# Reading the interface between a minibinder and acyl carrier protein

How does a binder grip a surface where greasy side chains lie among negative charges? Covering nonpolar groups is favorable, but taking water away from a carboxylate is costly unless another partner replaces it. This site on a bacterial acyl carrier protein poses that problem to a helical minibinder of 91 residues.

Target sequence: MNHERVFMLNKIKSAIAKQLSLDVSEVHDDSLIIDDLGADSLDAVELLMELEDQFGVSIPDEDVSELKTVLDIDHYIELKRNENRGNL

Starting binder sequence: SREERDRRRRLKRADARLEQAGLSWKRRLKRAARRFPRERVEEAKRRGIRALRETMAEVERTDPTDEDIDRLEAELERLVDEVLREVFGDQ

Folding the sequences together gives this model.
């Protein structure tokens, strides 16, 4: 995993930890946002808003059900960022 | 108990309604961010999140009827509309 990918994953983990009032060491790649980390539905929505703002991406409603784990979120944001950069 | 299971089911449905209202909120805030200063968009975000949380807390306290839960999504949408109107002065 290159430096940019590690940096991005760490930023995503930090955002999740901050939103859910967790220590970042509690946030693992395979952690389920709701079941493992204790998010309710509004926590999840607030997290999505923060991620959209921080990473300059848009997460349409139909994609939300795909984002269950920390790693799901990481892969999705990377995909969306590459789409934005590829346009340039 | 049966009563406890029924309450859990109602709360699950209320949470699903809250999620849908929150997603609608996210879309509308994203749209508003193109037309309004960031400070206004952040104010609307804070007020909307607070209103939605207060509504869910009341649902959890009062054990509402099945009919109340069925209407919850429309009520949450009205709260979202009110916050947007108050913050953005729109329409």
């Amino acid at each position: 995993m290159n430096h940019e990918r590690v940096f991005m994953l760490n930023k995503i983990k930090s955002a999740i930890a901050k939103q859910l009032s967790l220590d970042v060491s509690e946030v693992h790649d395979d952690s389920l946002i709701i079941d493992d980390l204790g998010a309710d539905s509004l926590d999840a929505v607030e997290l999505l808003m923060e991620l959209e703002d921080q990473f300059g991406v848009s997460i349409p409603d139909e994609d939300v059900s795909e984002l269950k784990t920390v790693l799901d979120i990481d892969h999705y944001i990377e995909l969306k960022r590459n789409e934005n950069r590829g346009n340039l | 108990s049966r009563e406890e299971r029924d309450r859990r089911r109602r709360l699950k449905r209320a949470d699903a309604r809250l999620e849908q209202a929150g997603l609608s909120w996210k879309r509308r805030l994203k749209r508003a961010a193109r037309r309004f200063p960031r400070e206004r968009v952040e104010e609307a975000k804070r007020r909307g999140i607070r209103a939605l949380r207060e509504t869910m807390a009341e649902v959890e306290r009062t054990d509402p009827t099945d009919e109340d839960i069925d209407r919850l999504e429309a009520e949450l949408e009205r709260l979202v509309d009110e916050v947007l109107r108050e913050v953005f002065g729109d329409q």

Every structure and outcome here is computed, with nothing measured in a laboratory. Each trial mutates the reference, meaning the best design so far, and is compared with it. Mutations carry forward only when a variant becomes the new reference.

## Helix 1 and the target's S41 region

Q: Should E19→F be considered a gain-of-binding mutation?

A: Yes, it is predicted to gain binding. On binder helix 1, E19 rests against target S41. Phenylalanine keeps that contact and also reaches target V45 and V64, although binder L23 gives up its packing against V45. An aromatic ring probably suits these valines better than a carboxylate does. This variant becomes the reference.

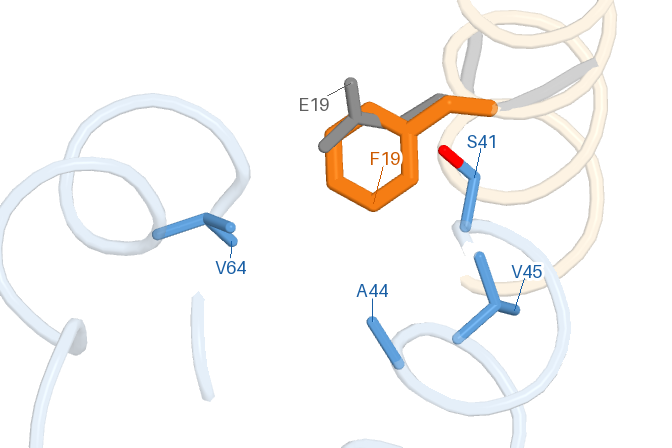
E19→F near target S41, A44, V45 and V64, with the old side chain gray, the new one orange and target residues blue. Here and below, any dashes link polar atoms that lie close in one sampled model; the description keeps to bonds found in a majority of the models.

Q: If D15→H, K26→H and I49→H were made, would you call the result a stronger or weaker binder?

A: Much weaker, by prediction. In the reference, binder D15 hydrogen-bonds to target S41, and binder I49 touches target E46. Binder K26 lies across target L48 and M49, pairs with E52 and hydrogen-bonds to the I59 backbone. The variant cannot be placed reliably, and no single histidine can be blamed.

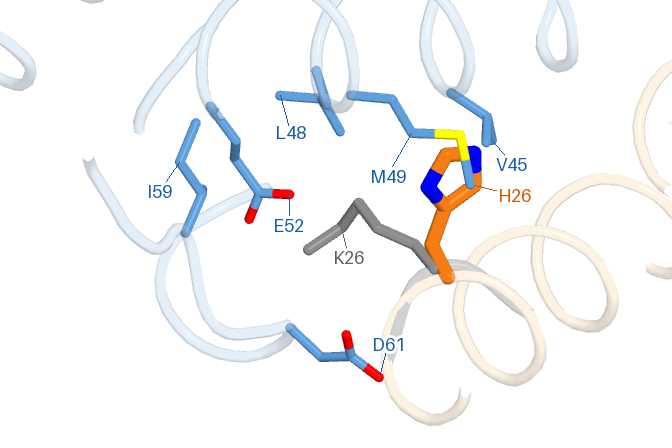
K26→H, laid onto the reference pose, near target V45, L48, M49, E52, I59 and D61.

## Helix 2, helix 3 and the surface around target M49

Q: Suppose E42→H, I49→M and R53→Q were present. Would the design become a poorer binder?

A: Yes, a poorer one is predicted. Binder R53 forms salt bridges with target D40, D43 and E46, whereas glutamine keeps only the contact with target L42. Binder K45 also loses its bridge to target D53. These losses may outweigh removing binder E42's negative charge from beside D53. The new methionine meets target M49 instead of E46.

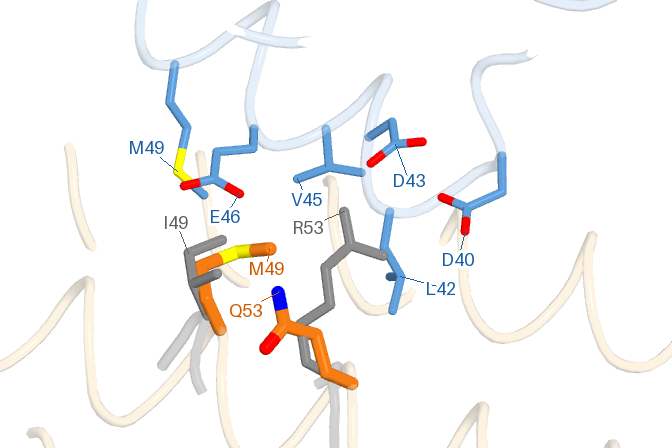
R53→Q and I49→M near target D40, L42, D43, E46 and M49.

Q: Would you expect E82→Q to help this binder engage the target?

A: No, predicted engagement seems unaffected. Position 82 lies on binder helix 3, where neither glutamate nor glutamine makes a lasting contact with the target.

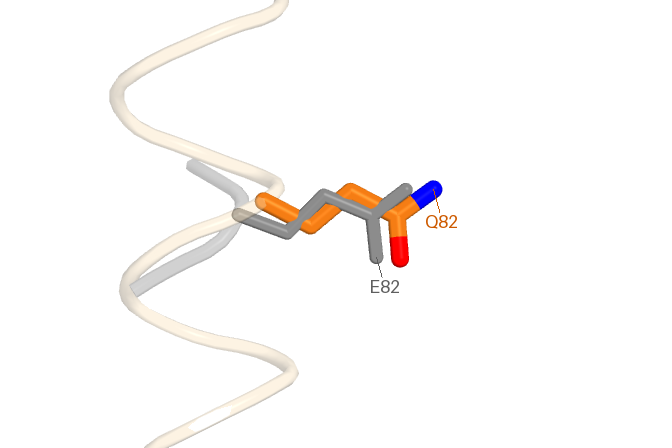
E82→Q, with no target residue near enough to draw.

Q: Say we put R2→P, W25→L and E82→Q into the binder. Gain, loss, or no real change in binding?

A: A predicted gain. Leucine keeps tryptophan's contact with target M49, while binder L18 and L29 now meet target L42 and M49, respectively. Target D53 loses both its repulsion with binder E42 and its bridge to binder K45. Positions 2 and 82 make no steady target contact, so the smaller residue at 25 may let helix 1 settle, but that mutation is not tested alone. All three enter the reference.

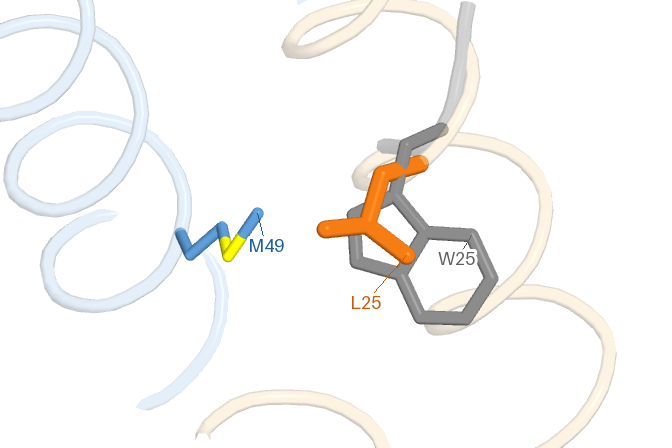
W25→L beside target M49.

## Side chains facing target L42, V45 and M49

Q: How would you describe the impact of F19→Y, L23→G and L52→V on binding?

A: Strongly negative, according to the prediction. Tyrosine misses target V64, glycine gives up target D61 and only grazes V45, and valine still meets target L42. Despite new hydrogen bonds elsewhere, binder L25 loses target M49, and binder K26 stops packing against target L48 and E52. Looser packing is a plausible cause.

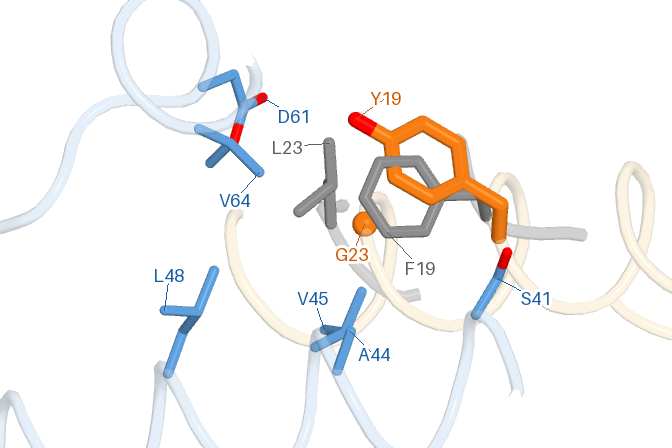
F19→Y and L23→G near target S41, V45, D61 and V64.

Q: Should the combination of L25→S, K30→E and I49→F be considered a gain-of-binding variant?

A: No, it is predicted to lose a great deal of binding, and no dependable bound arrangement emerges. In the reference, binder L25 covers target M49, binder I49 meets target E46, and binder K30 touches target E52 and hydrogen-bonds to the V57 backbone. Less nonpolar cover, a bulky ring and an acid near E52 could each contribute.

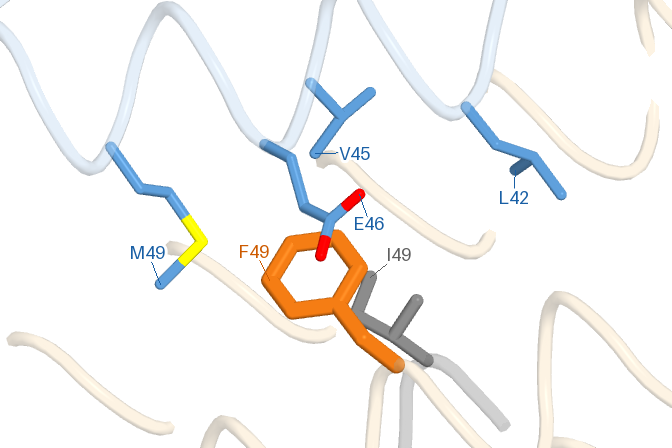
I49→F near target L42, V45, E46 and M49.

## Beside the target's D53, D61 and E46

Q: If R38→H were made, would the binder be stronger or weaker?

A: Neither; predicted binding is comparable to before. R38 on binder helix 2 forms a salt bridge with target D53, which histidine scarcely reaches. That ion pair apparently adds little, perhaps because water serves both charges nearly as well.

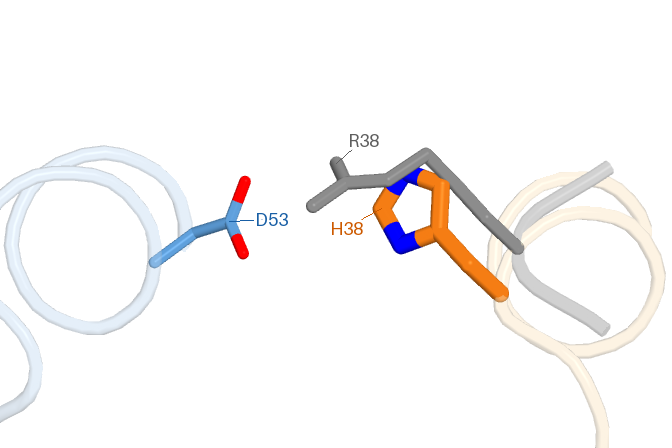
R38→H beside target D53.

Q: Suppose L23→G were present. Would the design bind the target more poorly?

A: Yes, far more poorly in the prediction. Binder L23 leans on target D61, while glycine makes only glancing contact with D61 and V45. Binder R27 also stops packing against D61. Removing the side chain probably leaves a gap, and glycine's flexibility may loosen helix 1.

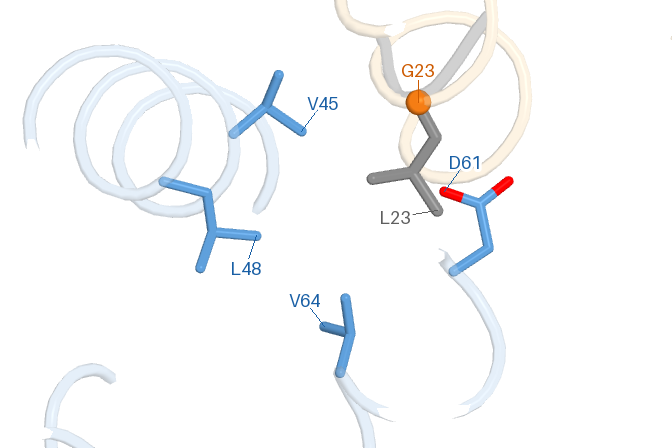
L23→G near target V45, L48, D61 and V64.

Q: Would you expect K45→H to help the binder engage its target?

A: No, modelled engagement stays about the same. Both side chains reach from binder helix 2 to target M49, and histidine adds a hydrogen bond to target E46. That bond may do little more than replace one made with water.

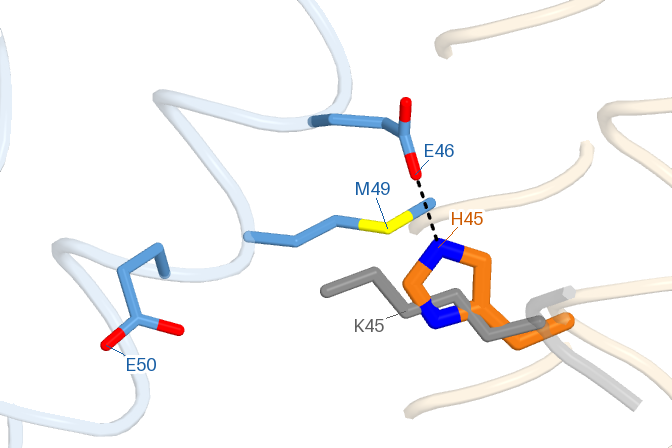
K45→H near target E46, M49 and E50.

## The middle of helix 1 and its surroundings

Q: Say we built F19→L, K26→I and L52→W into the binder. Gain, loss, or no real change?

A: A large predicted loss. Leucine at 19 retains only target V45. Isoleucine at 26 finds other packing but cannot reproduce lysine's bonds to target E52 and the I59 backbone, and tryptophan spreads over target D40, S41 and L42. The binder shifts, and its L18, L25 and L29 lose their contacts, suggesting that the new shapes fit the original arrangement badly.

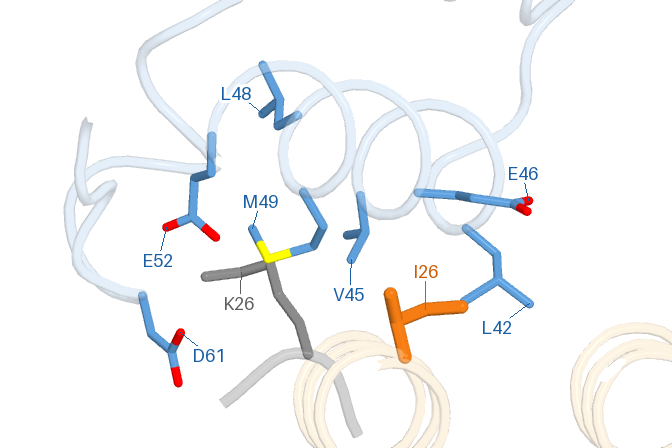
K26→I near target L42, V45, E46, L48, M49 and E52.

Q: How would you describe the impact of G22→M, T55→Y and D68→E on binding?

A: Most likely very negative, as modelled. Binder G22 sits just within reach of target L42, V45 and M49. Methionine presses against L42 and V45, but binder L25 loses target M49, and binder K26 loses packing with target L48 and E52. Since binder positions 55 and 68 make no steady target contact, methionine may be acting as a wedge, though it is not tested alone.

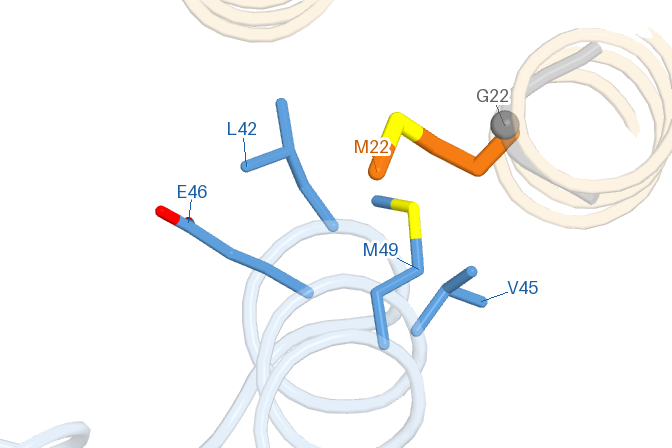
G22→M near target L42, V45, E46 and M49.

Q: Should a design with F19→D, K26→M and R53→L count as a gain-of-binding variant?

A: No, predicted binding falls sharply. The variant has no trustworthy placement, so only the old contacts offer clues. An acid replaces the ring that meets target V45 and V64, and the positive partners of target D40, D43, E46 and E52 disappear. All three mutations make the binder more negative, which probably disfavors this acidic site.

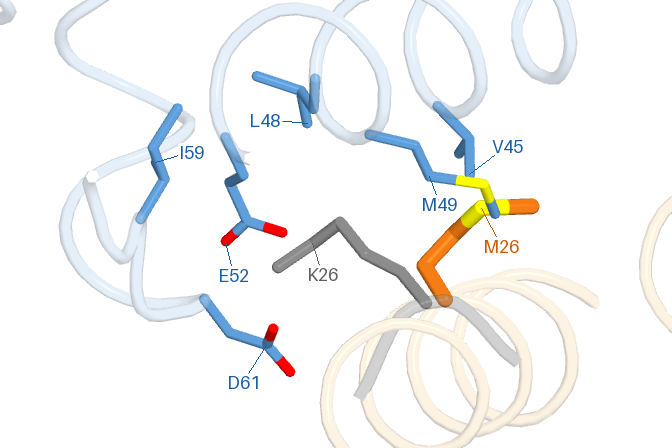
K26→M, laid onto the reference pose, near target L48, M49, E52, I59 and D61.

## Contacts along the acidic border

Q: If I49→K were made, would you call the result stronger or weaker?

A: Weaker, as computed. I49 on binder helix 2 rests against target E46, and lysine keeps that contact while adding a salt bridge. The contacts therefore do not explain the decline. Partly removing lysine from water may cost more than the ion pair returns.

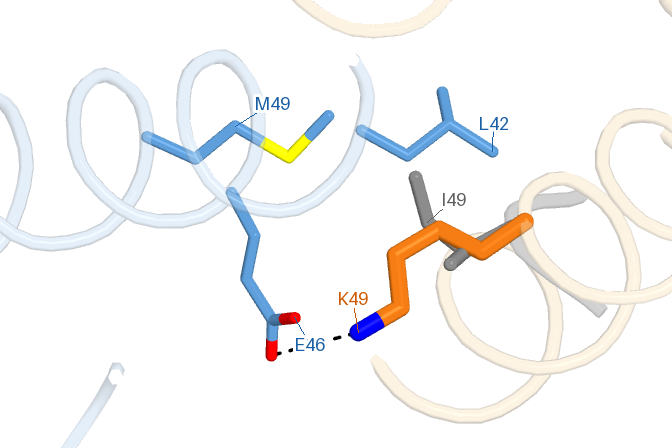
I49→K near target L42, E46 and M49.

Q: Suppose L23→S were present. Would this become a poorer binder?

A: Yes, it is expected to be poorer. Serine only brushes target V45 and D61, where leucine packs against D61. As with glycine, lost nonpolar bulk is a likely cause, although the decline is milder here.

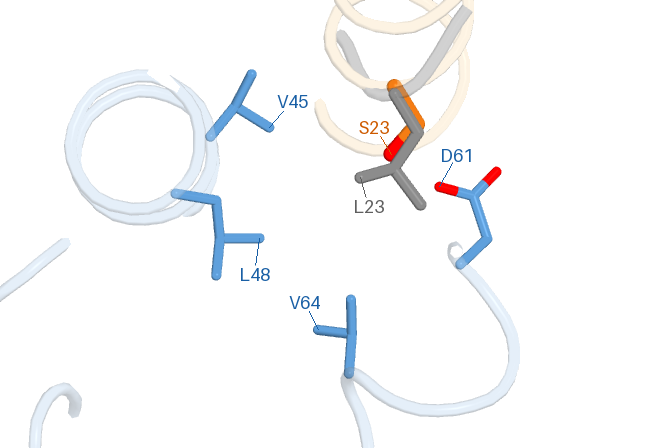
L23→S near target V45, L48, D61 and V64.

Q: Would you expect R38→Y to help the binder engage the target?

A: No, computed engagement is essentially unchanged. Tyrosine gives up the salt bridge to target D53 and finds no stable contact in its place. Together with the histidine result, this suggests that the bridge is dispensable.

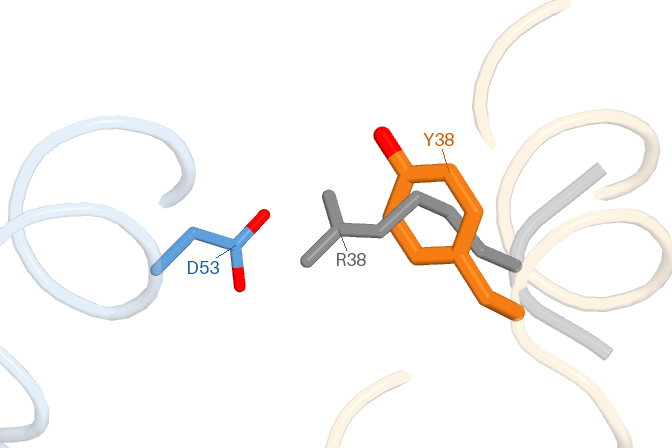
R38→Y near target D53.

## Helix 1 opposite target E52 and D61

Q: Say we introduced E4→D, G22→F and K26→R. Gain, loss, or no real change in binding?

A: A large loss is predicted. Arginine keeps lysine's bonds to target E52 and I59 and adds a bridge to D61, but stops packing against L48 and E52. Phenylalanine covers target L42, V45, E46 and M49, while binder position 4 stays out of contact. Binder L23 gains packing, yet L18, L25 and L29 all lose theirs. Crowding at 22 is again plausible, but cannot be separated from the other mutations.

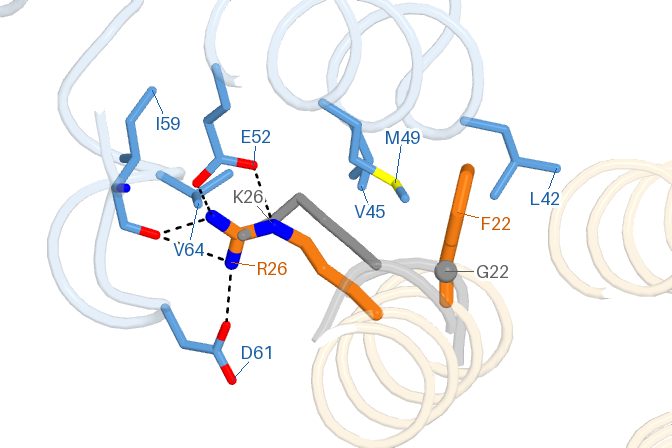
K26→R and G22→F near target L42, V45, M49, E52, I59 and D61.

Q: How would you describe the impact of K26→E on binding?

A: Negative, the prediction suggests. Glutamate still lies against target L48 and M49, but loses the bonds to E52 and the I59 backbone and brings a like charge close to E52 and D61. Binder F19 loses target V64, and binder K30 switches its hydrogen bond from target V57 to S58. Packing alone seems insufficient at position 26.

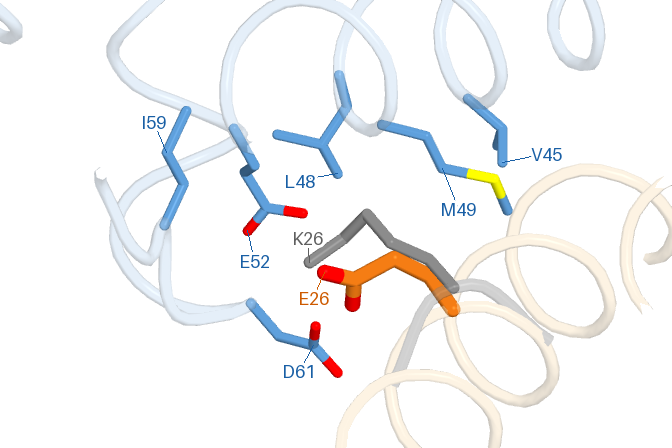
K26→E near target L48, M49, E52, I59 and D61.

Q: Should L23→H be considered a gain-of-binding mutation?

A: No, it is predicted to lose binding heavily. Histidine still touches target D61 and adds a hydrogen bond to it. However, binder R27 no longer packs against D61, and binder K30 trades the target's V57 backbone for S58. Alongside glycine and serine, this suggests that leucine's shape and nonpolar character both matter.

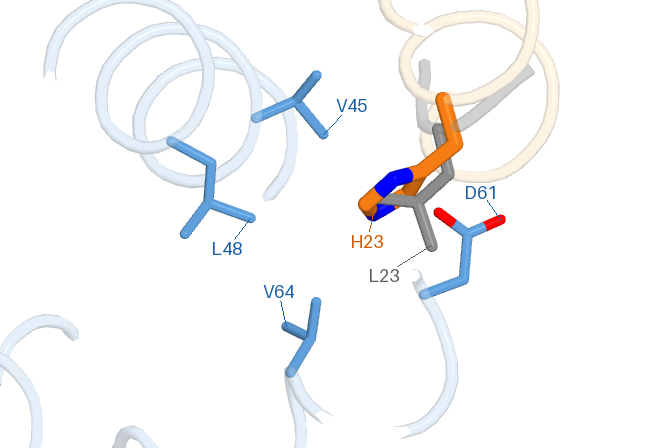
L23→H near target V45, L48, D61 and V64.

## The whole interface

The best design overall carries R2→P, E19→F, W25→L and E82→Q. Its predicted binding is far better than that of the starting design, and its interface is modelled with confidence.

Final binder sequence: SPEERDRRRRLKRADARLFQAGLSLKRRLKRAARRFPRERVEEAKRRGIRALRETMAEVERTDPTDEDIDRLEAELERLVDQVLREVFGDQ

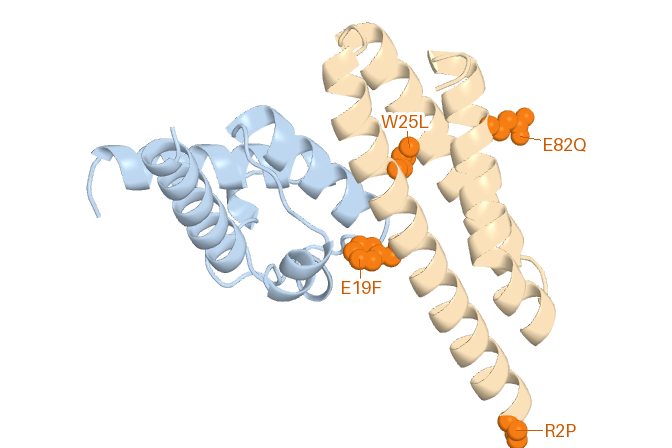
The final complex, with the target pale blue, the binder pale orange and side chains that differ from the start as orange spheres.

The predictions favor a nonpolar face on binder helix 1. Phenylalanine at 19, reaching target V45 and V64, and leucine at 23, against target D61, each have support from single mutations. Binder L25 and L29 cover target M49, while binder L18 and, from helix 2, L52 meet target L42. Glycine appears preferable at binder position 22, though that evidence comes from combined mutations.

Around this patch, the predictions favor positive charges in particular places. Binder K26 combines packing with a salt bridge to target E52 and a hydrogen bond to the target backbone. Binder R27 pairs with target D61, and binder R53 with target D40, D43 and E46, although neither is tested alone. Binder positions 38, 45 and 82 tolerate the replacements tried.

The predictions disfavor small or polar residues at binder position 23, an acid at 26, lysine in place of isoleucine at 49, and probably bulk at 22. They favor preserving the close fit of helix 1 over adding a hydrogen bond or salt bridge that disturbs it.